The target was the protein with UniProt accession A7UA95, or possibly one domain of it, with the sequence: ASLSLLSISDLVPDLQFIFFWMSNAIEILYFIQQKSPAYMQTIELMDDKAGSKESLLSATISANEEAMTILEEVIMYTFQQCVYYITKTLYVVLPGLLDCNPFGTEPSSEQCRRAAGVCVCAVCVMPEAVRRVVSVFQTTSDLLQQYQVHSEIQSQMFAYLFFFTNVSLFNQLIDKGPARGWFQRSRVLQIQASVKILLDWAKGAGHNHLAQKFFAKFCSTVTILASPPQQLSQMSWKALCAEHPSLKPVQLHRILTQYQLMAELGPLPIWQPSSEDEAYIYRTVDLLESFENH

The starting design was an 81-residue minibinder: SKVRITIEVEGPPEVAEILAEVIRWLAEEAGAEEVEVRVEDGRVTITITGLSEELAKYLLELIKRLAEKYGVKVTYEIEEL

Folding the sequences together gives this model.
Amino acid sequence: ASLSLLSISDLVPDLQFIFFWMSNAIEILYFIQQKSPAYMQTIELMDDKAGSKESLLSATISANEEAMTILEEVIMYTFQQCVYYITKTLYVVLPGLLDCNPFGTEPSSEQCRRAAGVCVCAVCVMPEAVRRVVSVFQTTSDLLQQYQVHSEIQSQMFAYLFFFTNVSLFNQLIDKGPARGWFQRSRVLQIQASVKILLDWAKGAGHNHLAQKFFAKFCSTVTILASPPQQLSQMSWKALCAEHPSLKPVQLHRILTQYQLMAELGPLPIWQPSSEDEAYIYRTVDLLESFENH
Amino acid sequence: SKVRITIEVEGPPEVAEILAEVIRWLAEEAGAEEVEVRVEDGRVTITITGLSEELAKYLLELIKRLAEKYGVKVTYEIEEL
């Protein structure tokens, strides 16, 4: 019973029932919303006897609102159950993105070069770790489509999955990165390439805007760490904050500190935080992100 | 394998009756062959015939959670067809 589920496919039977009931509740909710005006119109056409029409209209509105509230609760509960099972799997597979090498488990880029011509053989290979993450997103998409879940609910689900991915990867990088060597430039470039594979999936699936919005903190972090020293050293603290609004000042400061260590740079005056930000930075409690934050 | 579930809801009549209507709608949307609702003096009995056992069990879990939230008591029986 303590077995962590390593594959989303093991959860599909349970998820199918949850998606089924969620979809049914959504359909009923929208049916009530569309039909309520017609029923109100029927009441309006009734002959009005002193006060009875107002009382019937008020009672009907109250009953519909209560039923819709119950349906919204069913939708919320089933949505939360879907997210719980999906993110449990995602939590297990996401750390692999930080340790895999999308550039180079293939025996020869020369074989790709000869078969496809010159310069095309620098194609990234999808490592198993990346495939496992993409499989979670793809399976979720397939289930949402199979049960014809309303597009707004689909968007909310992927928004949360990108948010969860963002927090998980950011916290792992910040917490474990120094000991694991994840701030070395060659590793950051590998991480950047792995993240690009996931972002390409999101774009192809029609979720690019959700990924841009909810996966921003980790992506900004990788962008900064992958930047050439000549380019990054020309950007002031204020410019970096403006370019990367998803990063809190304490987080940006930590990222720049790690960058300086790995690039063997001394302190740069241009990266000096404002006095307001400097005071905030001395509070380390804000460094990691919460999975439960609203 | 298809089942019949019989659900009794006890509590404030206005809450129990609205909950029963939502349960009826859910069962009908799910393809239940028959749904019967009886209302008696603060007690509502819902009989749902023709859902698979797996669907019925999850529906019962949903109903139990709603009952807790809205302050009604729910008991049920499952019968194989």

The site lay on target helices. One side presented Phe17, Phe20, Trp21 and Ile28, and the other Ala67, Ile70, Val74 and Tyr77, with the acidic Asp14, Glu27, Glu66 and Glu73 around this largely hydrophobic surface. The binder met it mainly through two helices. All structures and effects described here were computed predictions, not measurements. Each variant was made from, and compared with, the best design so far, called the template. Substitutions always refer to the binder.

Variant 1 combined L55M and R65L in the second helix, where Leu55 had rested against target Phe17, Phe20 and Trp21, and Arg65 against target Tyr77. The predicted effect was strongly negative. The binder could no longer be placed reliably, so the contacts offered no explanation.

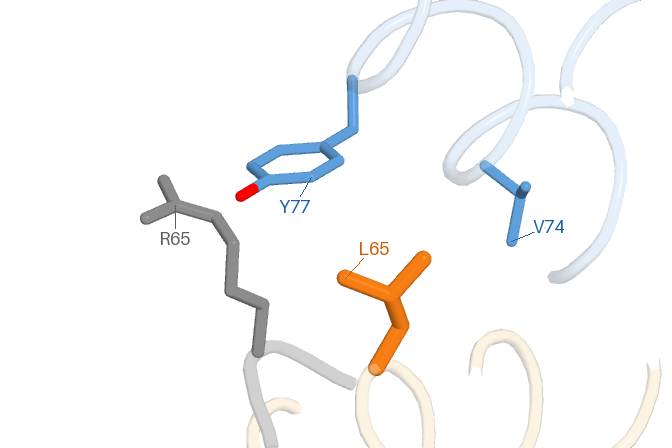
R65L is shown beside target Val74 and Tyr77, with the old side chain in gray, the new one in orange and target residues in blue. The close-ups each come from a single predicted structure, whose polar contacts are dashed; a bond that most other predictions lack is treated as absent in the text.

Variant 2 paired L55M with E29Q, which removed the charge from a first-helix glutamate lying against target Asn24 and Ile28. It was expected to be a much weaker binder. Its position on the target was uncertain, and neither substitution could be singled out.

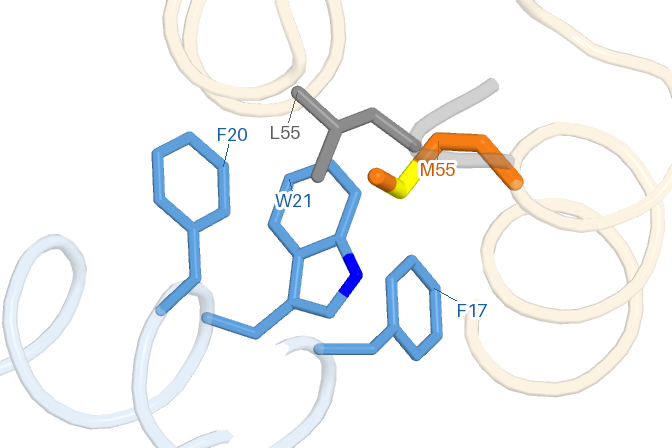
L55M is shown with target Phe17, Phe20 and Trp21.

Variant 3 joined L55M to A30M, enlarging an alanine that sat against target Phe20 and Trp21. The pair was computed to be highly unfavorable. No dependable arrangement emerged. Methionine may have been too bulky for the alanine's space, although L55M could also have been responsible.

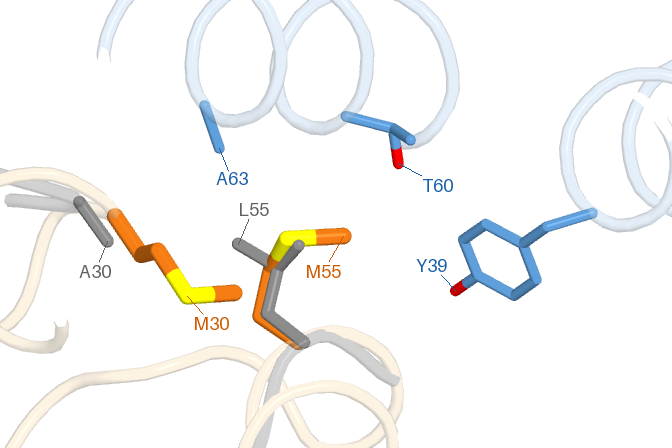
L55M and A30M are shown with target Tyr39, Thr60 and Ala63, with the template superposed on the variant.

Variant 4 carried E29R and L55M, again altering the contacts with target Asn24 and Ile28 and with the aromatic cluster around target Trp21. The predicted effect was probably negative, and the starting design remained the template. Binder Arg29 hydrogen-bonded to target Asn24 and touched Glu27 and Ile28. Binder Met55 met target Phe20 and Trp21 but not Phe17, and binder Leu51 left Trp21. Poorer coverage of the cluster may have outweighed the new polar contact.

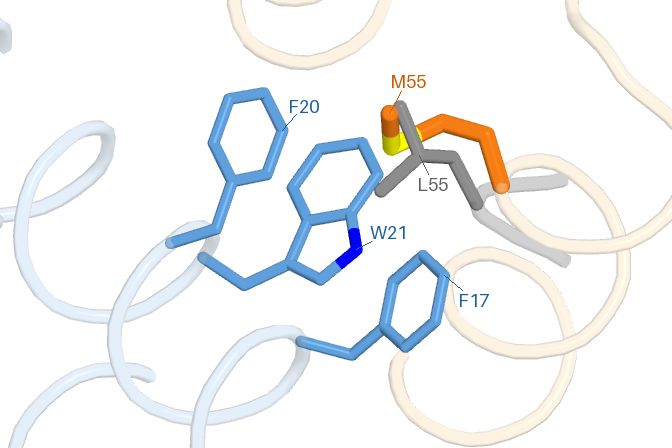
L55M is drawn alongside target Phe17, Phe20 and Trp21.

Variant 5 contained L19I, L55M, E61K and R65Y. Leu19 and Glu61 had only grazed target Ile70 and Tyr77, respectively, while Leu55 lay on the aromatic cluster and Arg65 on target Tyr77. The set was predicted to strengthen binding greatly, and it became the template. Binder Tyr65 lay against target Tyr77 and Glu73 and hydrogen-bonded to the latter, and binder Lys61 hydrogen-bonded to target Gln81. Binder Ile19 and Met55 kept their predecessors' contacts. Tyrosine plausibly suited its place by offering a ring to an aromatic neighbor and a hydroxyl to a carboxylate, but its contribution was not isolated.

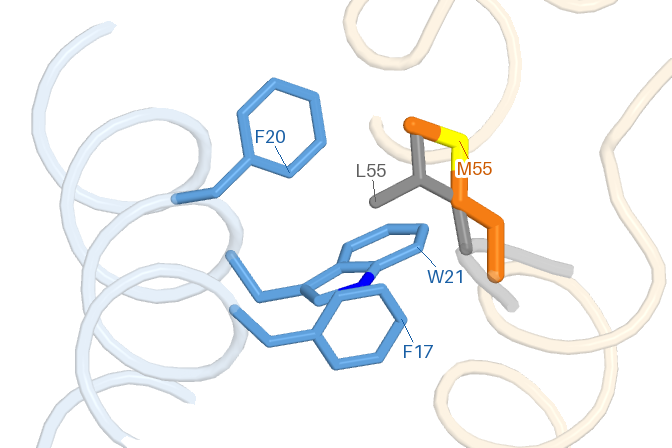
The L55M substitution appears with target Phe17, Phe20 and Trp21.

Variant 6 introduced E54R and L62I. Glu54 had touched target Phe17, and Leu62 had sat among target Trp21, Val74 and Tyr77. The predicted effect was slightly positive, and both were carried forward. Binder Arg54 kept the Phe17 contact and formed a salt bridge with target Asp14, while binder Ile62 added target Thr78 to its neighbors. Either better charge pairing or the fit of the β-branched side chain could have supplied the gain.

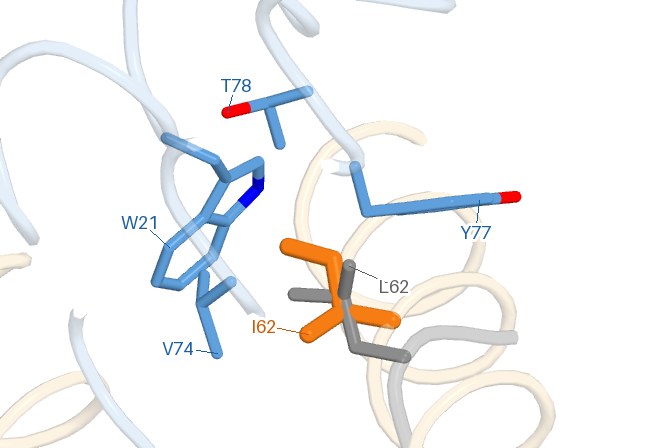
L62I is shown among target Trp21, Val74, Tyr77 and Thr78.

Variant 7 made the substitutions E21Q, E53K and I63L, at positions lacking any consistent contact with the target. Predicted binding was essentially unchanged, and the template was kept. The new residues also stayed clear of the target, which probably explained their neutrality.

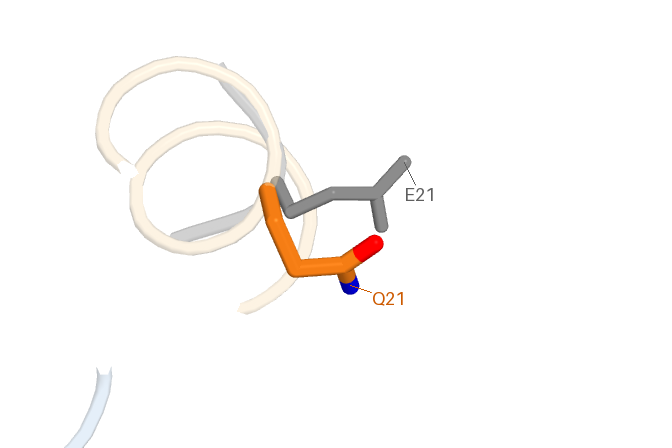
E21Q is shown with no target residue near enough to be drawn.

Variant 8 combined M55L, Y58N and I62Y. Met55 had covered the aromatic cluster, and Ile62 had touched target Trp21, Val74, Tyr77 and Thr78. Tyr58 had lain across target Asp14, Phe17 and Ile18, with a hydrogen bond to Asp14. The combination was computed to be very unfavorable. Binder Leu55 still covered the cluster, but Asn58 traded the tyrosine's contacts for a hydrogen bond to target Trp21, and binder Tyr62 missed target Val74. Losing a ring at position 58, or crowding one into position 62, may have disturbed the fit, since the first helix also lost contacts.

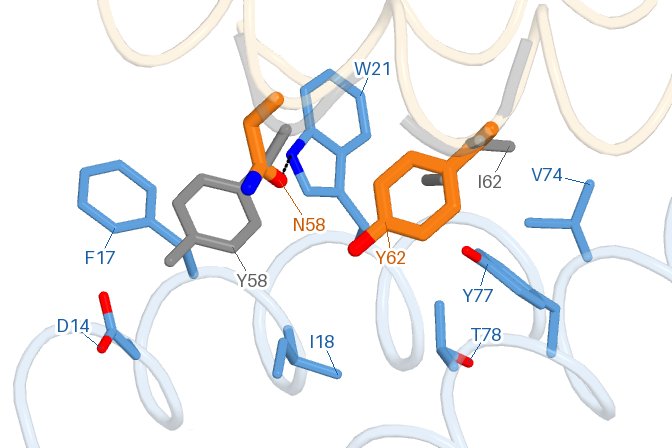
I62Y and Y58N are shown with target Asp14, Phe17, Ile18, Trp21, Val74, Tyr77 and Thr78.

Variant 9 carried A30N, M55I and Y58N, whose original residues had all touched the target's aromatic cluster. A far weaker binder was expected. The modelled complex was too uncertain to interpret, though placing polar asparagines against a hydrophobic patch was a plausible cost.

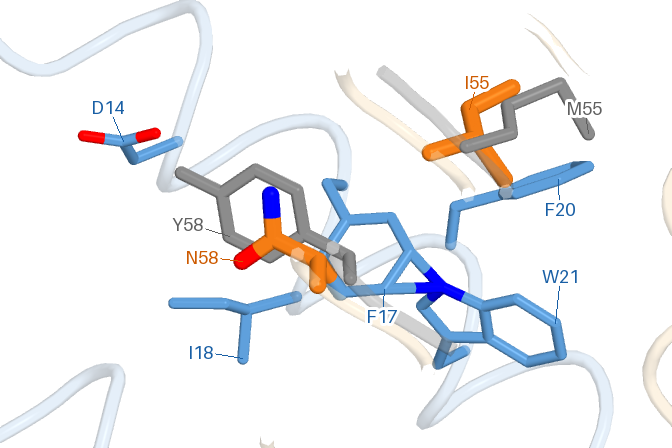
Y58N and M55I are shown with target Asp14, Phe17, Ile18, Phe20 and Trp21.

Variant 10 comprised V15I, E21Q, L51I and E53K. Of the original residues, only Leu51 had a persistent contact, with target Trp21. The set was computed to be slightly favorable and became the template. Binder Ile15 brushed target Glu66, while binder Gln21, Ile51 and Lys53 made no lasting contact. The contacts did not account for the small gain.

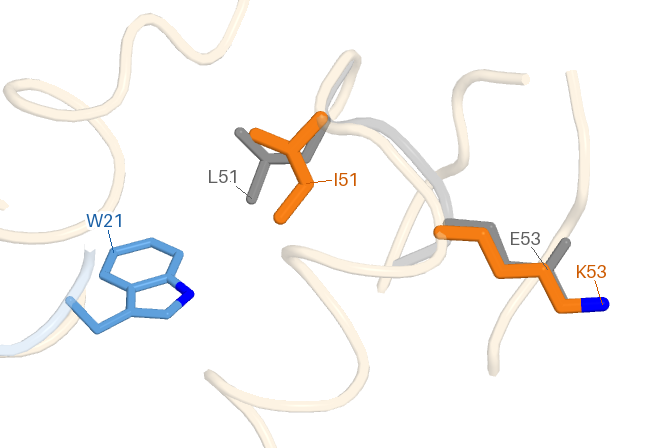
L51I and E53K are shown with target Trp21.

Variant 11 paired I18Y with Y58L. Binder Ile18 had rested on target Glu66, Ala67 and Ile70, and binder Tyr58 on target Asp14, Phe17 and Ile18. Together the substitutions were predicted to weaken binding. Binder Tyr18 touched target Ala63 in place of Ala67. Binder Leu58 met target Phe17, Ile18 and Trp21, but had no hydroxyl to offer Asp14. That missing hydrogen bond may have mattered, as may the contacts lost by binder Trp25 and Leu26.

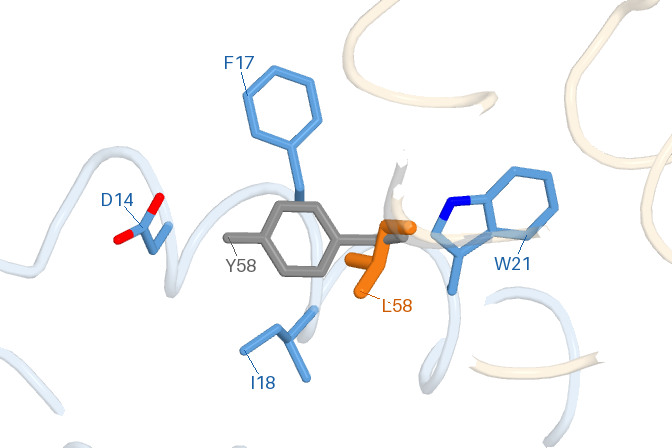
Y58L is shown with target Asp14, Phe17, Ile18 and Trp21.

Variant 12 introduced I51L and K61R. Ile51 had stood apart from the target, and Lys61 by then only skimmed target Tyr77 and Tyr85. The predicted effect was neutral, so neither was retained. Binder Leu51 and Met55 regained packing against target Trp21, and binder Arg61 hydrogen-bonded to target Tyr85. Such a bond at the rim may be worth little because water competes for it.

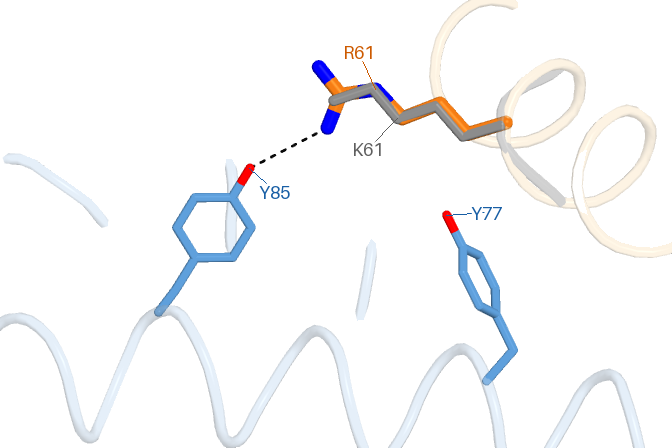
K61R is shown beside target Tyr77 and Tyr85.

Variant 13 contained I18N alone, replacing the isoleucine that lay on target Glu66, Ala67 and Ile70. It was expected to bind about as well as the template, which was kept. Binder Asn18 stayed against target Glu66 and Ala67 and hydrogen-bonded to Glu66, while binder Ile19 took over the contact with target Ile70. These gains may have offset the losses, which included the salt bridge from binder Lys69 to target Glu73.

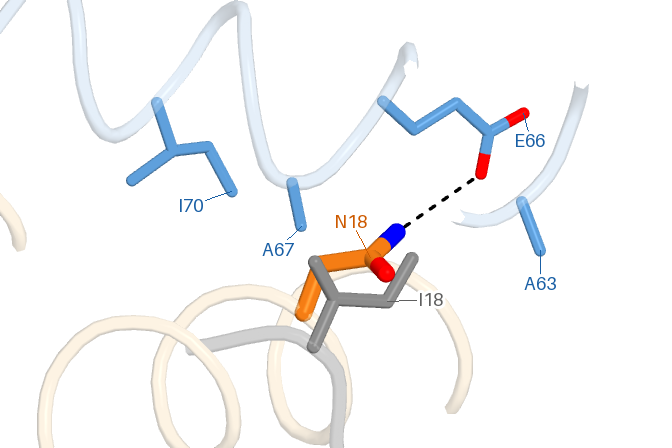
I18N is shown with target Ala63, Glu66, Ala67 and Ile70.

Variant 14 combined E17D, I51L and L59F. Glu17 and Ile51 had no regular target partner, whereas Leu59 leaned on target Trp21. Little change in binding was predicted, and the template stood. Binder Phe59 and Leu51 both touched target Trp21, and binder Asp17 remained off the interface. The larger ring at position 59 seemed to be accommodated without evident benefit.

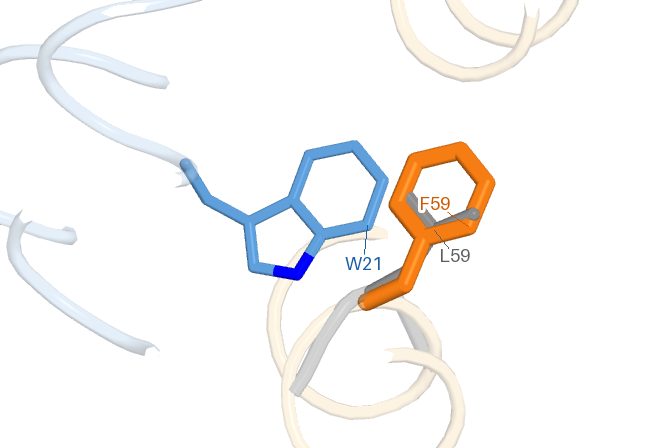
L59F is shown next to target Trp21.

The best design overall was variant 10, expected to be a much stronger binder than the starting design. It carried V15I, L19I, E21Q, L51I, E53K, E54R, L55M, E61K, L62I and R65Y, giving the sequence: SKVRITIEVEGPPEIAEIIAQVIRWLAEEAGAEEVEVRVEDGRVTITITGISKRMAKYLLKIIKYLAEKYGVKVTYEIEEL

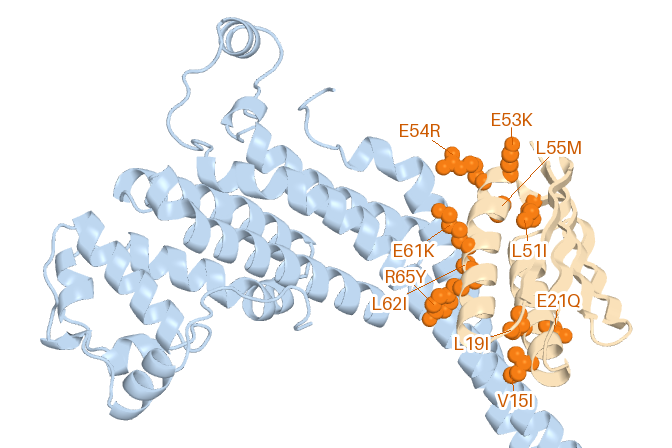
The whole final complex is shown with the target in pale blue, the binder in pale orange and the side chains that differ from the start as orange spheres.

The predictions favored a binder with a hydrophobic face spread over two helices. On the first, Val22, Trp25 and Leu26 covered the surface around target Ile28, Ala67 and Leu71, and the small Ala30 fitted against target Phe20 and Trp21. On the second, Met55, Leu59, Ile62 and Leu66 supplied nonpolar side chains for the aromatic cluster and target Val74. At the acidic borders, the favored designs placed a tyrosine and a cation together: binder Tyr58 and Arg54 at target Asp14, and binder Tyr65 and Lys69 at target Glu73. Binder position 18 accepted asparagine as well as isoleucine, and exchanges away from the interface mattered little.

The predictions disfavored variants that replaced binder Tyr58, enlarged Ala30, altered Glu29, or put tyrosine at position 62 or leucine at position 65. Each of these came with other substitutions, so the individual cautions remained inferences. Methionine at position 55 appeared in both favorable and unfavorable variants, and was supported only in combination with the set that included binder Tyr65.